# Minibinder mutations against Lysobacter molybdenum cofactor guanylyltransferase

The target is molybdenum cofactor guanylyltransferase from Lysobacter.

Target sequence: MRDTMSQAFIGVVLAGGRSTRMGQDKALLELDGRSLLEHAVQLLRDAGASRVLVSGCYAGYDCIEDTVPGLGPVGGIASVASALPATHALFVAVDMTGLDHLLLLQLLAGLQGHRAARFAGQPLPWAARVDSSLKAATARLMQRSPAGVSMHALHAAVDGIDLPAGDGLAALRNVNTPQDWRNLPR

Starting binder sequence: PSRLERELDELYEISLKIDRGEISEEELEDLYARMFDIYGSVAPGENKRVERLFDKVHKAYLRYIRSN

Computed backbone of the complex, before any changes:
């Protein structure tokens, strides 16, 4: 439904990450006076999300906690998908601070007619049709092998497509250490 | 000019109605849909003209849907 894609989608920030290598919750680290979580929420709003959900537990946000903790992004996606009607959704991580709304819109535009899309080689951001097929795929992966649950496996399970990354690839880098944080372009 | 460039010229001219407050809701929805199709056909960073025009149209469309 092309018109549905152009009018409405749900934004989701996958904030309940397991990475605390910086000794604190990465979602609450600040860049230019705003938390990474706040930046990710605003990014999704700038892309036109009708609603922004946060996978995690953060005061002041519309949150959905993982039903099964410790399964990374797939666990968060499964829990959010269970709470949503049939819709399209765009999933981002908090640690992709170089990502802009134009890249997100390009992902959404490339999704048209497909079940899921990502930029080639990049498990996130991830655009997907949230429906019974996605719910079944997440359930199957989580039951079969929790240690092997990955975004690559989920994307394959829903026959997702890869879009060219182009000149925007550098924007998809994650922040993993304090040095990475200081080296981000402003 | 290429087929894409001719279409962008047309869409740009329609987009000027946004600036003048003369664009109807139906025209804005059509403009956005056409720009969205074009945007899905290029890679990130491939065409700066497409990026700039789409950003303008997207912002106008966003104001429209959030006002209604």
């Amino acid at each position: 439904m092309r018109d549905t894609m152009s009018q409405a989608f749900i934004g989701v920030v996958l904030a309940g990450g397991r990475s605390t290598r910086m000794g604190q919750d990465k979602a609450l680290l600040e860049l230019d006076g705003r938390s990474l979580l706040e930046h990710a929420v605003q990014l999704l709003r700038d892309a036109g999300a009708s609603r922004v959900l946060v996978s995690g537990c953060y005061a002041g946000y519309d949150c959905i906690e993982d039903t099964v903790p410790g399964l990374g992004p797939v666990g968060g996606i499964a829990s959010v998908a269970s709470a949503l009607p049939a819709t399209h959704a765009l999933f981002v991580a908090v640690d992709m601070t170089g990502l802009d709304h134009l890249l997100l819109l390009q992902l959404l535009a490339g999704l048209q007619g497909h079940r899921a899309a990502r930029f080639a080689g990049q498990p996130l951001p991830w655009a997907a049709r949230v429906d019974s097929s996605l719910k079944a795929a997440t359930a199957r992966l989580m039951q079969r092998s929790p240690a092997g649950v990955s975004m690559h496996a989920l994307h394959a399970a829903v026959d997702g497509i890869d879009l060219p990354a182009g000149d925007g690839l550098a924007a998809l880098r994650n922040v993993n250490t304090p040095q990475d944080w200081r080296n981000l372009p402003r | 000019p290429s087929r894409l460039e001719r279409e962008l010229d047309e869409l740009y001219e329609i987009s000027l109605k946004i600036d003048r407050g003369e664009i109807s809701e139906e025209e804005l929805e059509d403009l956005y849909a056409r720009m969205f199709d074009i945007y899905g056909s290029v890679a990130p960073g491939e065409n700066k003209r497409v990026e700039r025009l789409f950003d303008k149209v997207h912002k106008a469309y966003l104001r429209y849907i959030r006002s209604n």

All structures and mutation effects here are inferred from computed predictions, not measured.

## 1. Tyr61→Arg

The predicted affinity of the Tyr61→Arg design comes out ahead of the starting binder's. In binder helix 3, tyrosine packs against target Gln7, whereas arginine lies against target Met5 and hydrogen-bonds to its backbone. A long, flexible donor probably suits this N-terminal stretch. This design becomes the reference, the best so far and the base for further mutations.

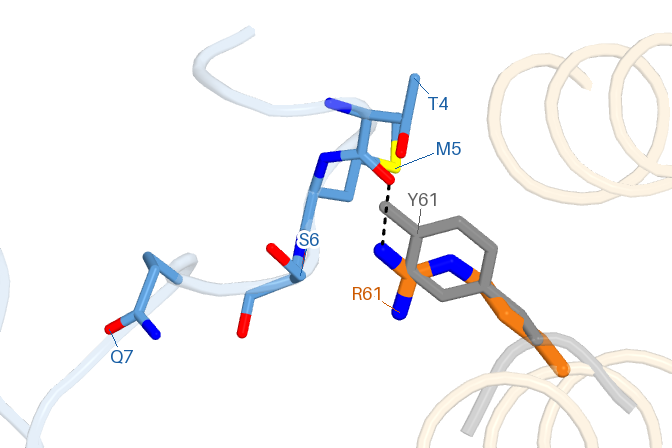
Tyr61→Arg, with the old side chain gray, the new one orange, and target Thr4, Met5, Ser6 and Gln7 blue. Each close-up shows one of several predicted models, with close polar atoms joined by dashes; some don't hold up in repeat predictions, and the text doesn't count them.

## 2. Asp55→Glu

Against the target, Asp55→Glu is predicted to perform worse than the reference. Both acids touch target Leu102 from helix 3, but the longer glutamate misses aspartate's hydrogen bond to target His101, a likely cost. Binder Glu51 also leaves target Leu102, and binder Arg61 loses its bond to target Met5. The reference stays.

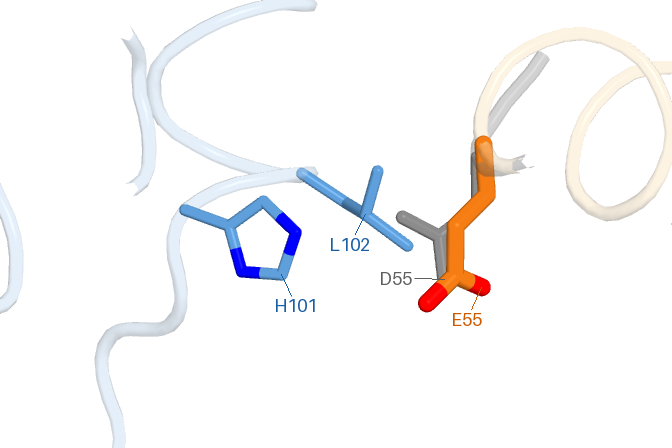
Asp55→Glu beside target His101 and Leu102.

## 3. Val42→Asn and Arg61→Asn

Together, Val42→Asn and Arg61→Asn produce weaker predicted binding and are dropped. Binder loop residue 42 bonds to target Gln106 through its backbone with either side chain. Asn61 still touches target Met5 but makes no hydrogen bond there, perhaps for lack of reach. Binder Tyr39 gains a bond to target Gln106, and neither mutation can be blamed alone.

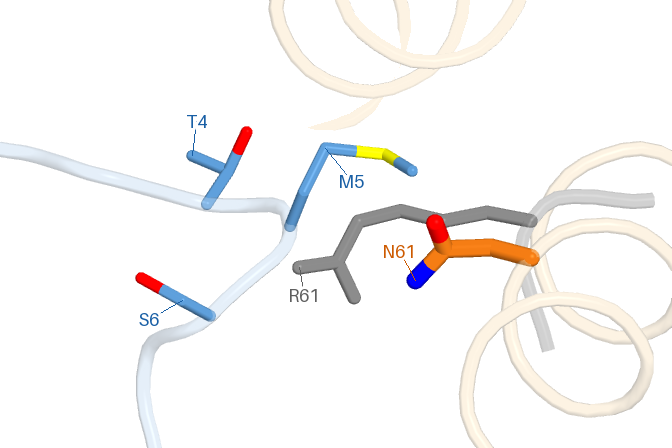
Arg61→Asn beside target Thr4, Met5 and Ser6.

## 4. Glu29→Leu and Asp55→Val

With Glu29→Leu and Asp55→Val, predicted binding suffers badly, so neither is kept. Glu29, in binder helix 2, only grazes target Met5, and leucine finds no lasting contact. Val55 still packs against target Leu102, but its hydrocarbon side chain cannot bond to target His101. That loss plausibly contributes, though the two effects are not separated.

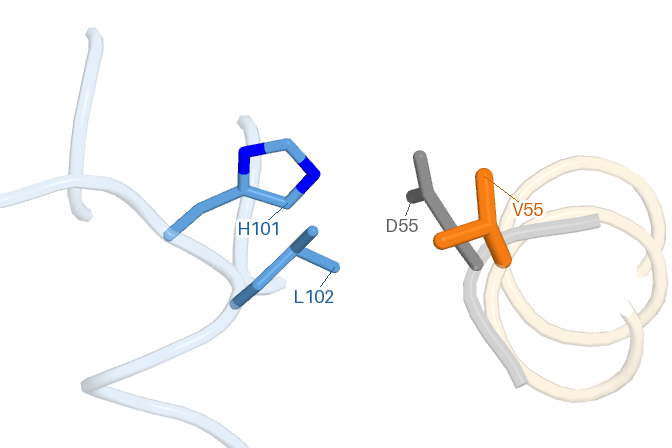
Asp55→Val beside target His101 and Leu102.

## 5. Ala33→Ser

The computed call on Ala33→Ser is neutral, and the reference stands. This helix 2 alanine brushes target Met5, while serine has no consistent partner, suggesting a peripheral position. Binder Tyr32 gains contact with target Ser6, and binder Arg61 gives up its bond to target Met5 without evident net cost.

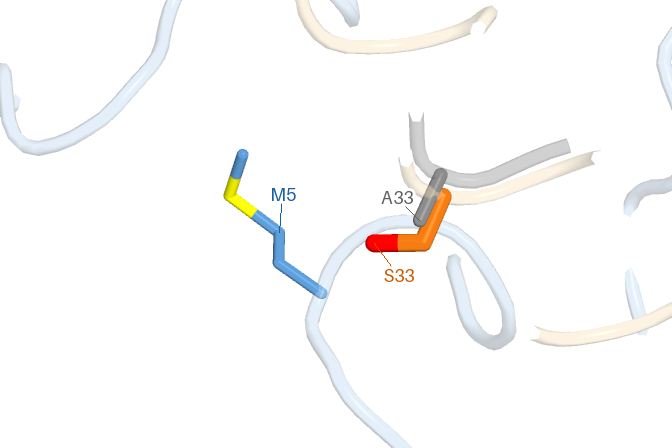
Ala33→Ser beside target Met5.

## 6. Phe36→Tyr

The Phe36→Tyr design falls behind the reference in predicted affinity and is set aside. From helix 2, phenylalanine packs against target Leu108, Ala109 and Gln112. Tyrosine bonds to the backbone of target Leu108 and Ala109 and touches Thr4, but stops packing on Leu108 and Gln112. Nonpolar fit seems worth more here than added hydrogen bonds.

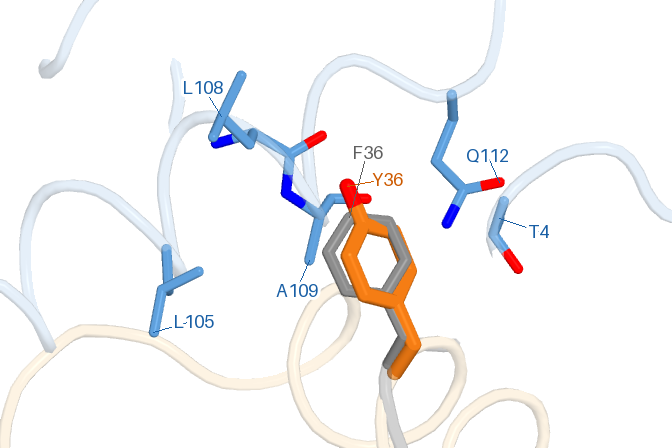
Phe36→Tyr among target Thr4, Leu105, Leu108, Ala109 and Gln112.

## 7. Tyr32→Arg and Ala43→Tyr

Carrying Tyr32→Arg and Ala43→Tyr, the binder is predicted to do worse than the reference, which stays. In helix 2, Tyr32 rests against target Met5, whereas arginine only skims target Leu105. Binder loop residue 43 touches target Pro164 as either alanine or tyrosine. Lost aromatic packing at 32 is a plausible but unisolated cause.

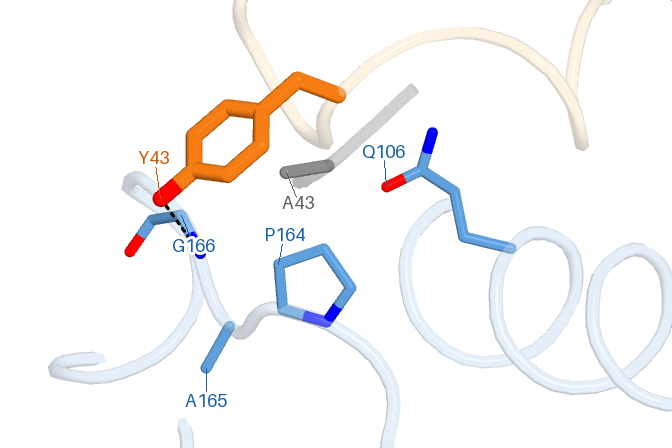
Ala43→Tyr near target Gln106, Pro164, Ala165 and Gly166.

## 8. Ala43→Ile and Phe54→Tyr

Ala43→Ile with Phe54→Tyr yields weaker modelled binding and is not retained. Binder residue 43 still meets target Pro164, and residue 54, in helix 3, still meets target Leu105, so these contacts do not explain the result. Elsewhere, binder Glu51 leaves target Leu102 and binder Arg61 loses its bond to target Met5.

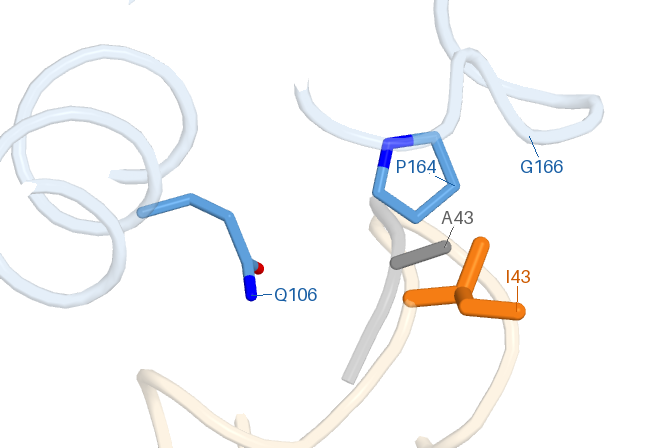
Ala43→Ile near target Gln106, Pro164 and Gly166.

## 9. Ala33→Leu and Tyr39→Lys

Under Ala33→Leu and Tyr39→Lys, predicted binding suffers greatly, and both are discarded. No reliable bound arrangement emerges, so the new contacts are unknown. In the reference, binder Tyr39, in helix 2, covers target Leu102, Leu105 and Gln106 and bonds to the Leu102 backbone. A charge may be unwelcome on this leucine-rich surface, although the bulkier residue 33 could also contribute.

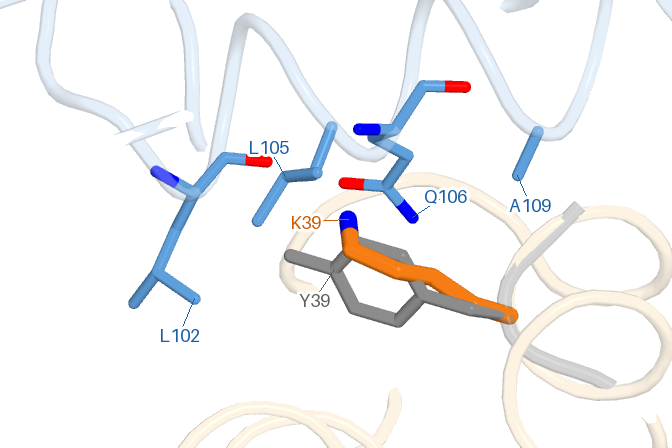
Tyr39→Lys, with the variant overlaid on the reference pose, near target Leu102, Leu105, Gln106 and Ala109.

## 10. Arg66→Tyr

For Arg66→Tyr, the predicted effect on binding is unfavorable, so arginine stays. Late in helix 3, it bonds to the backbone of target Arg45, while tyrosine bonds to that of target Ala49. Binder Arg61 also shifts its bond from target Met5 to Ser6. Arginine's charged, flexible tip may be the better backbone partner.

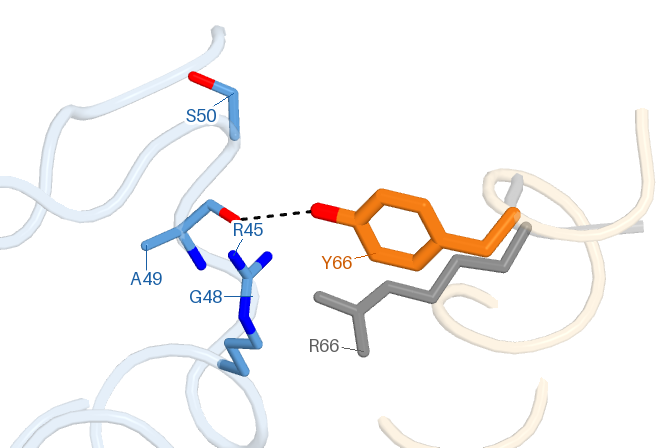
Arg66→Tyr near target Arg45, Gly48, Ala49 and Ser50.

## 11. Asp37→Asn

The predicted affinity of Asp37→Asn comes out about even with the reference, which remains. Either side chain makes only glancing contact with target Gln112 from helix 2, so this charge appears dispensable. Binder Arg61 trades its bond to target Met5 for one to Gln7.

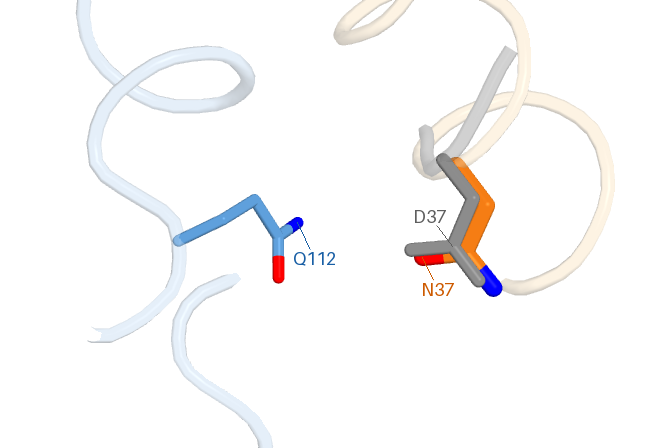
Asp37→Asn beside target Gln112.

## 12. Glu29→Gln

Glu29→Gln is expected to perform on par with the reference and is not adopted. The faint contact from binder helix 2 moves from target Met5 to Met1. Removing the charge seems to matter little at this edge.

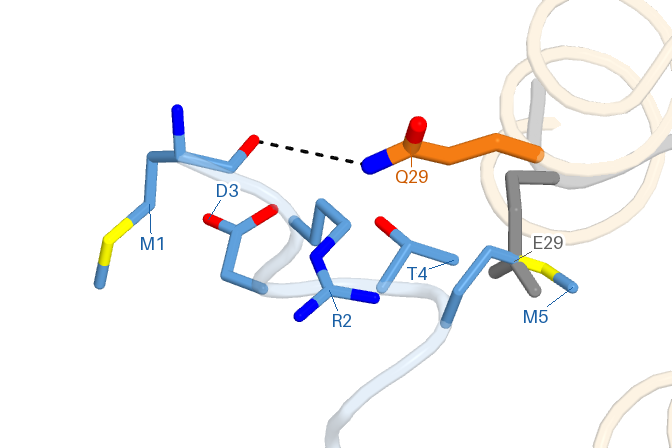
Glu29→Gln near target Met1, Arg2, Asp3, Thr4 and Met5.

## 13. Arg61→Ile

What Arg61→Ile produces is much weaker predicted binding, and arginine is retained. Isoleucine loses both the packing and the hydrogen bond with target Met5 and settles on no other partner. Short, branched and nonpolar, it apparently cannot engage the target's N-terminal stretch.

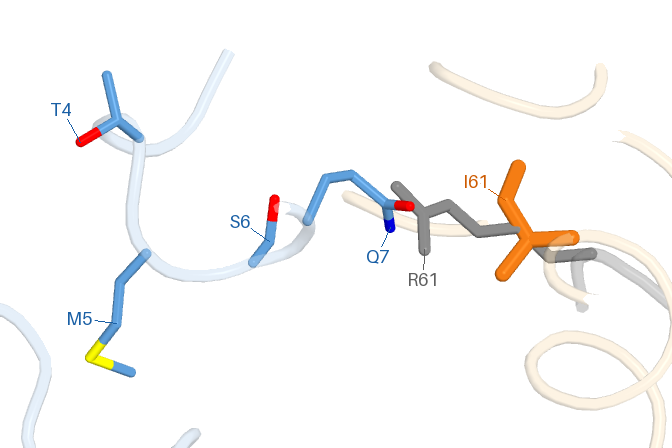
Arg61→Ile near target Thr4, Met5, Ser6 and Gln7.

## 14. Tyr32→Asp

With Tyr32→Asp, modelled binding drops sharply, leaving the reference in place. Aspartate bonds to target Ser6 but gives up the ring's packing on Met5. Binder His58 moves its backbone-directed bond from target Asp46 to Ala47 and stops packing there, while binder Arg61 loses its bond to target Met5. As in design 7, the ring appears hard to replace with a charged group.

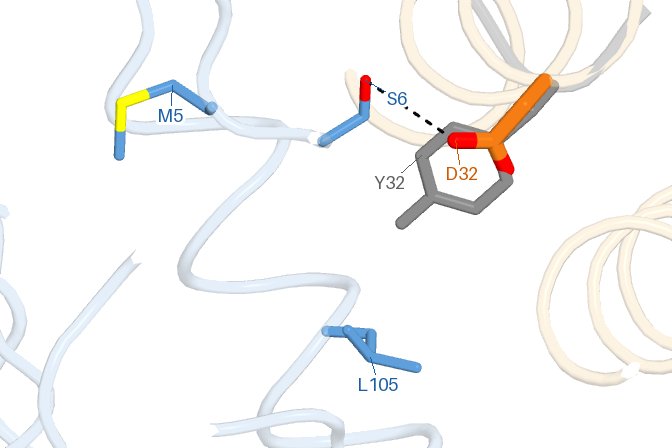
Tyr32→Asp near target Met5, Ser6 and Leu105.

## 15. Glu29→Asp and Leu62→Asp

The computed call on Glu29→Asp with Leu62→Asp is strongly unfavorable, and neither is kept. Neither aspartate holds a target contact. Binder Leu62, in helix 3, packs on target Gly48 in the reference, and an acid there may be repelled by nearby target Asp46. Position 29 is marginal, making 62 the likelier but unproven cause.

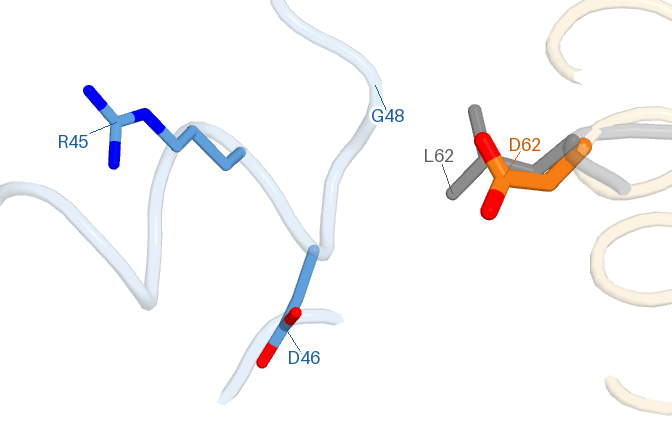
Leu62→Asp near target Arg45, Asp46 and Gly48.

## 16. His58→Tyr

In predicted affinity, His58→Tyr lands far behind the reference and is dropped. Both rings pack on target Ala47 and Leu105 from helix 3, but histidine bonds to the backbone of target Asp46 and tyrosine to that of Ala47. Binder Arg61 also loses its bond to target Met5. The larger ring may fit this site poorly.

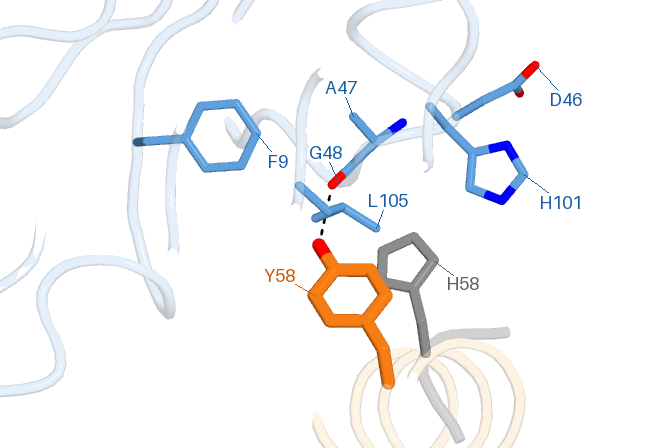
His58→Tyr among target Phe9, Asp46, Ala47, Gly48, His101 and Leu105.

## 17. Tyr39→Leu and Asp55→Glu

Against the target, Tyr39→Leu with Asp55→Glu is predicted to perform far better than the reference, and both are kept. Leu39 forgoes tyrosine's bond to the target Leu102 backbone but packs on Leu102, Leu105, Gln106 and Ala109. Glu55 both bonds to and packs on target His101.

Binder Pro44 gains a backbone bond with target Asp167, binder Glu51 bonds to target Gln106, and binder Phe54 reaches target Leu102. The bonds from binder Val42 to target Gln106 and from binder Arg61 to target Met5 disappear. Design 2 differs only at position 39, so leucine makes the difference when Glu55 is present, perhaps by letting the helices seat more closely.

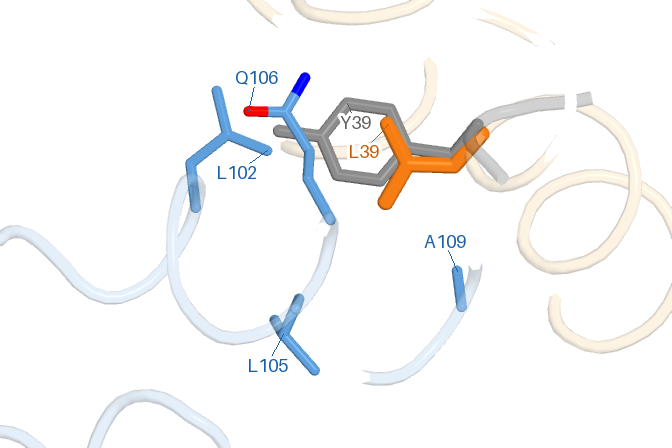
Tyr39→Leu against target Leu102, Leu105, Gln106 and Ala109.

## The best design

Design 17 is best overall, carrying Tyr39→Leu, Asp55→Glu and Tyr61→Arg. Its interface is confidently modelled, and its predicted binding far exceeds the starting binder's.

Final binder sequence: PSRLERELDELYEISLKIDRGEISEEELEDLYARMFDILGSVAPGENKRVERLFEKVHKARLRYIRSN

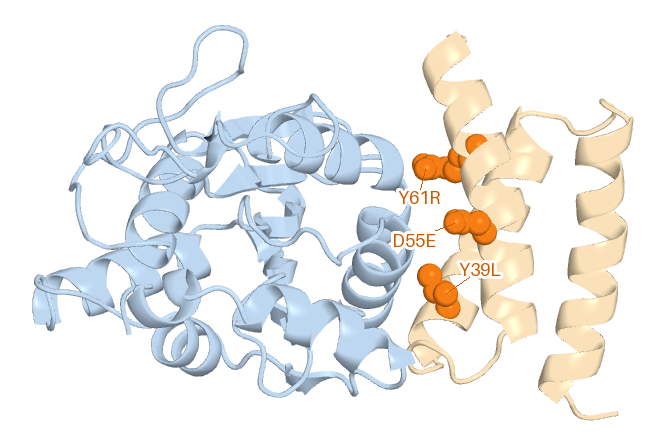
The final complex, with the target pale blue, the binder pale orange and side chains that differ from the start as orange spheres.

## What this target wants

The predictions favor nonpolar packing on the target helix bearing Leu102, Leu105, Leu108 and Ala109, supplied by binder Phe36, Leu39 and Phe54. Binder Pro44, never mutated, adds contacts with target Leu103, Gln106, Phe119, Ala165 and Asp167.

Around this core, they favor an acid at binder position 55 that reaches target His101, with glutamate succeeding only alongside Leu39. They also favor binder His58 and Arg66 facing the backbone of target Asp46 and Arg45. Binder Arg61 suits the target's N-terminal stretch, though its exact partner varies. Binder Tyr32 and probably Leu62 are worth keeping, while positions 29, 33 and 37 tolerate conservative changes.

The predictions disfavor tyrosine at binder positions 36, 58 and 66, isoleucine at 61 and aspartate at 32. Less certainly, because they come from paired mutations, they warn against charge at 39 or 62 and bulk at 43. A new hydrogen bond is generally not predicted to make up for lost packing.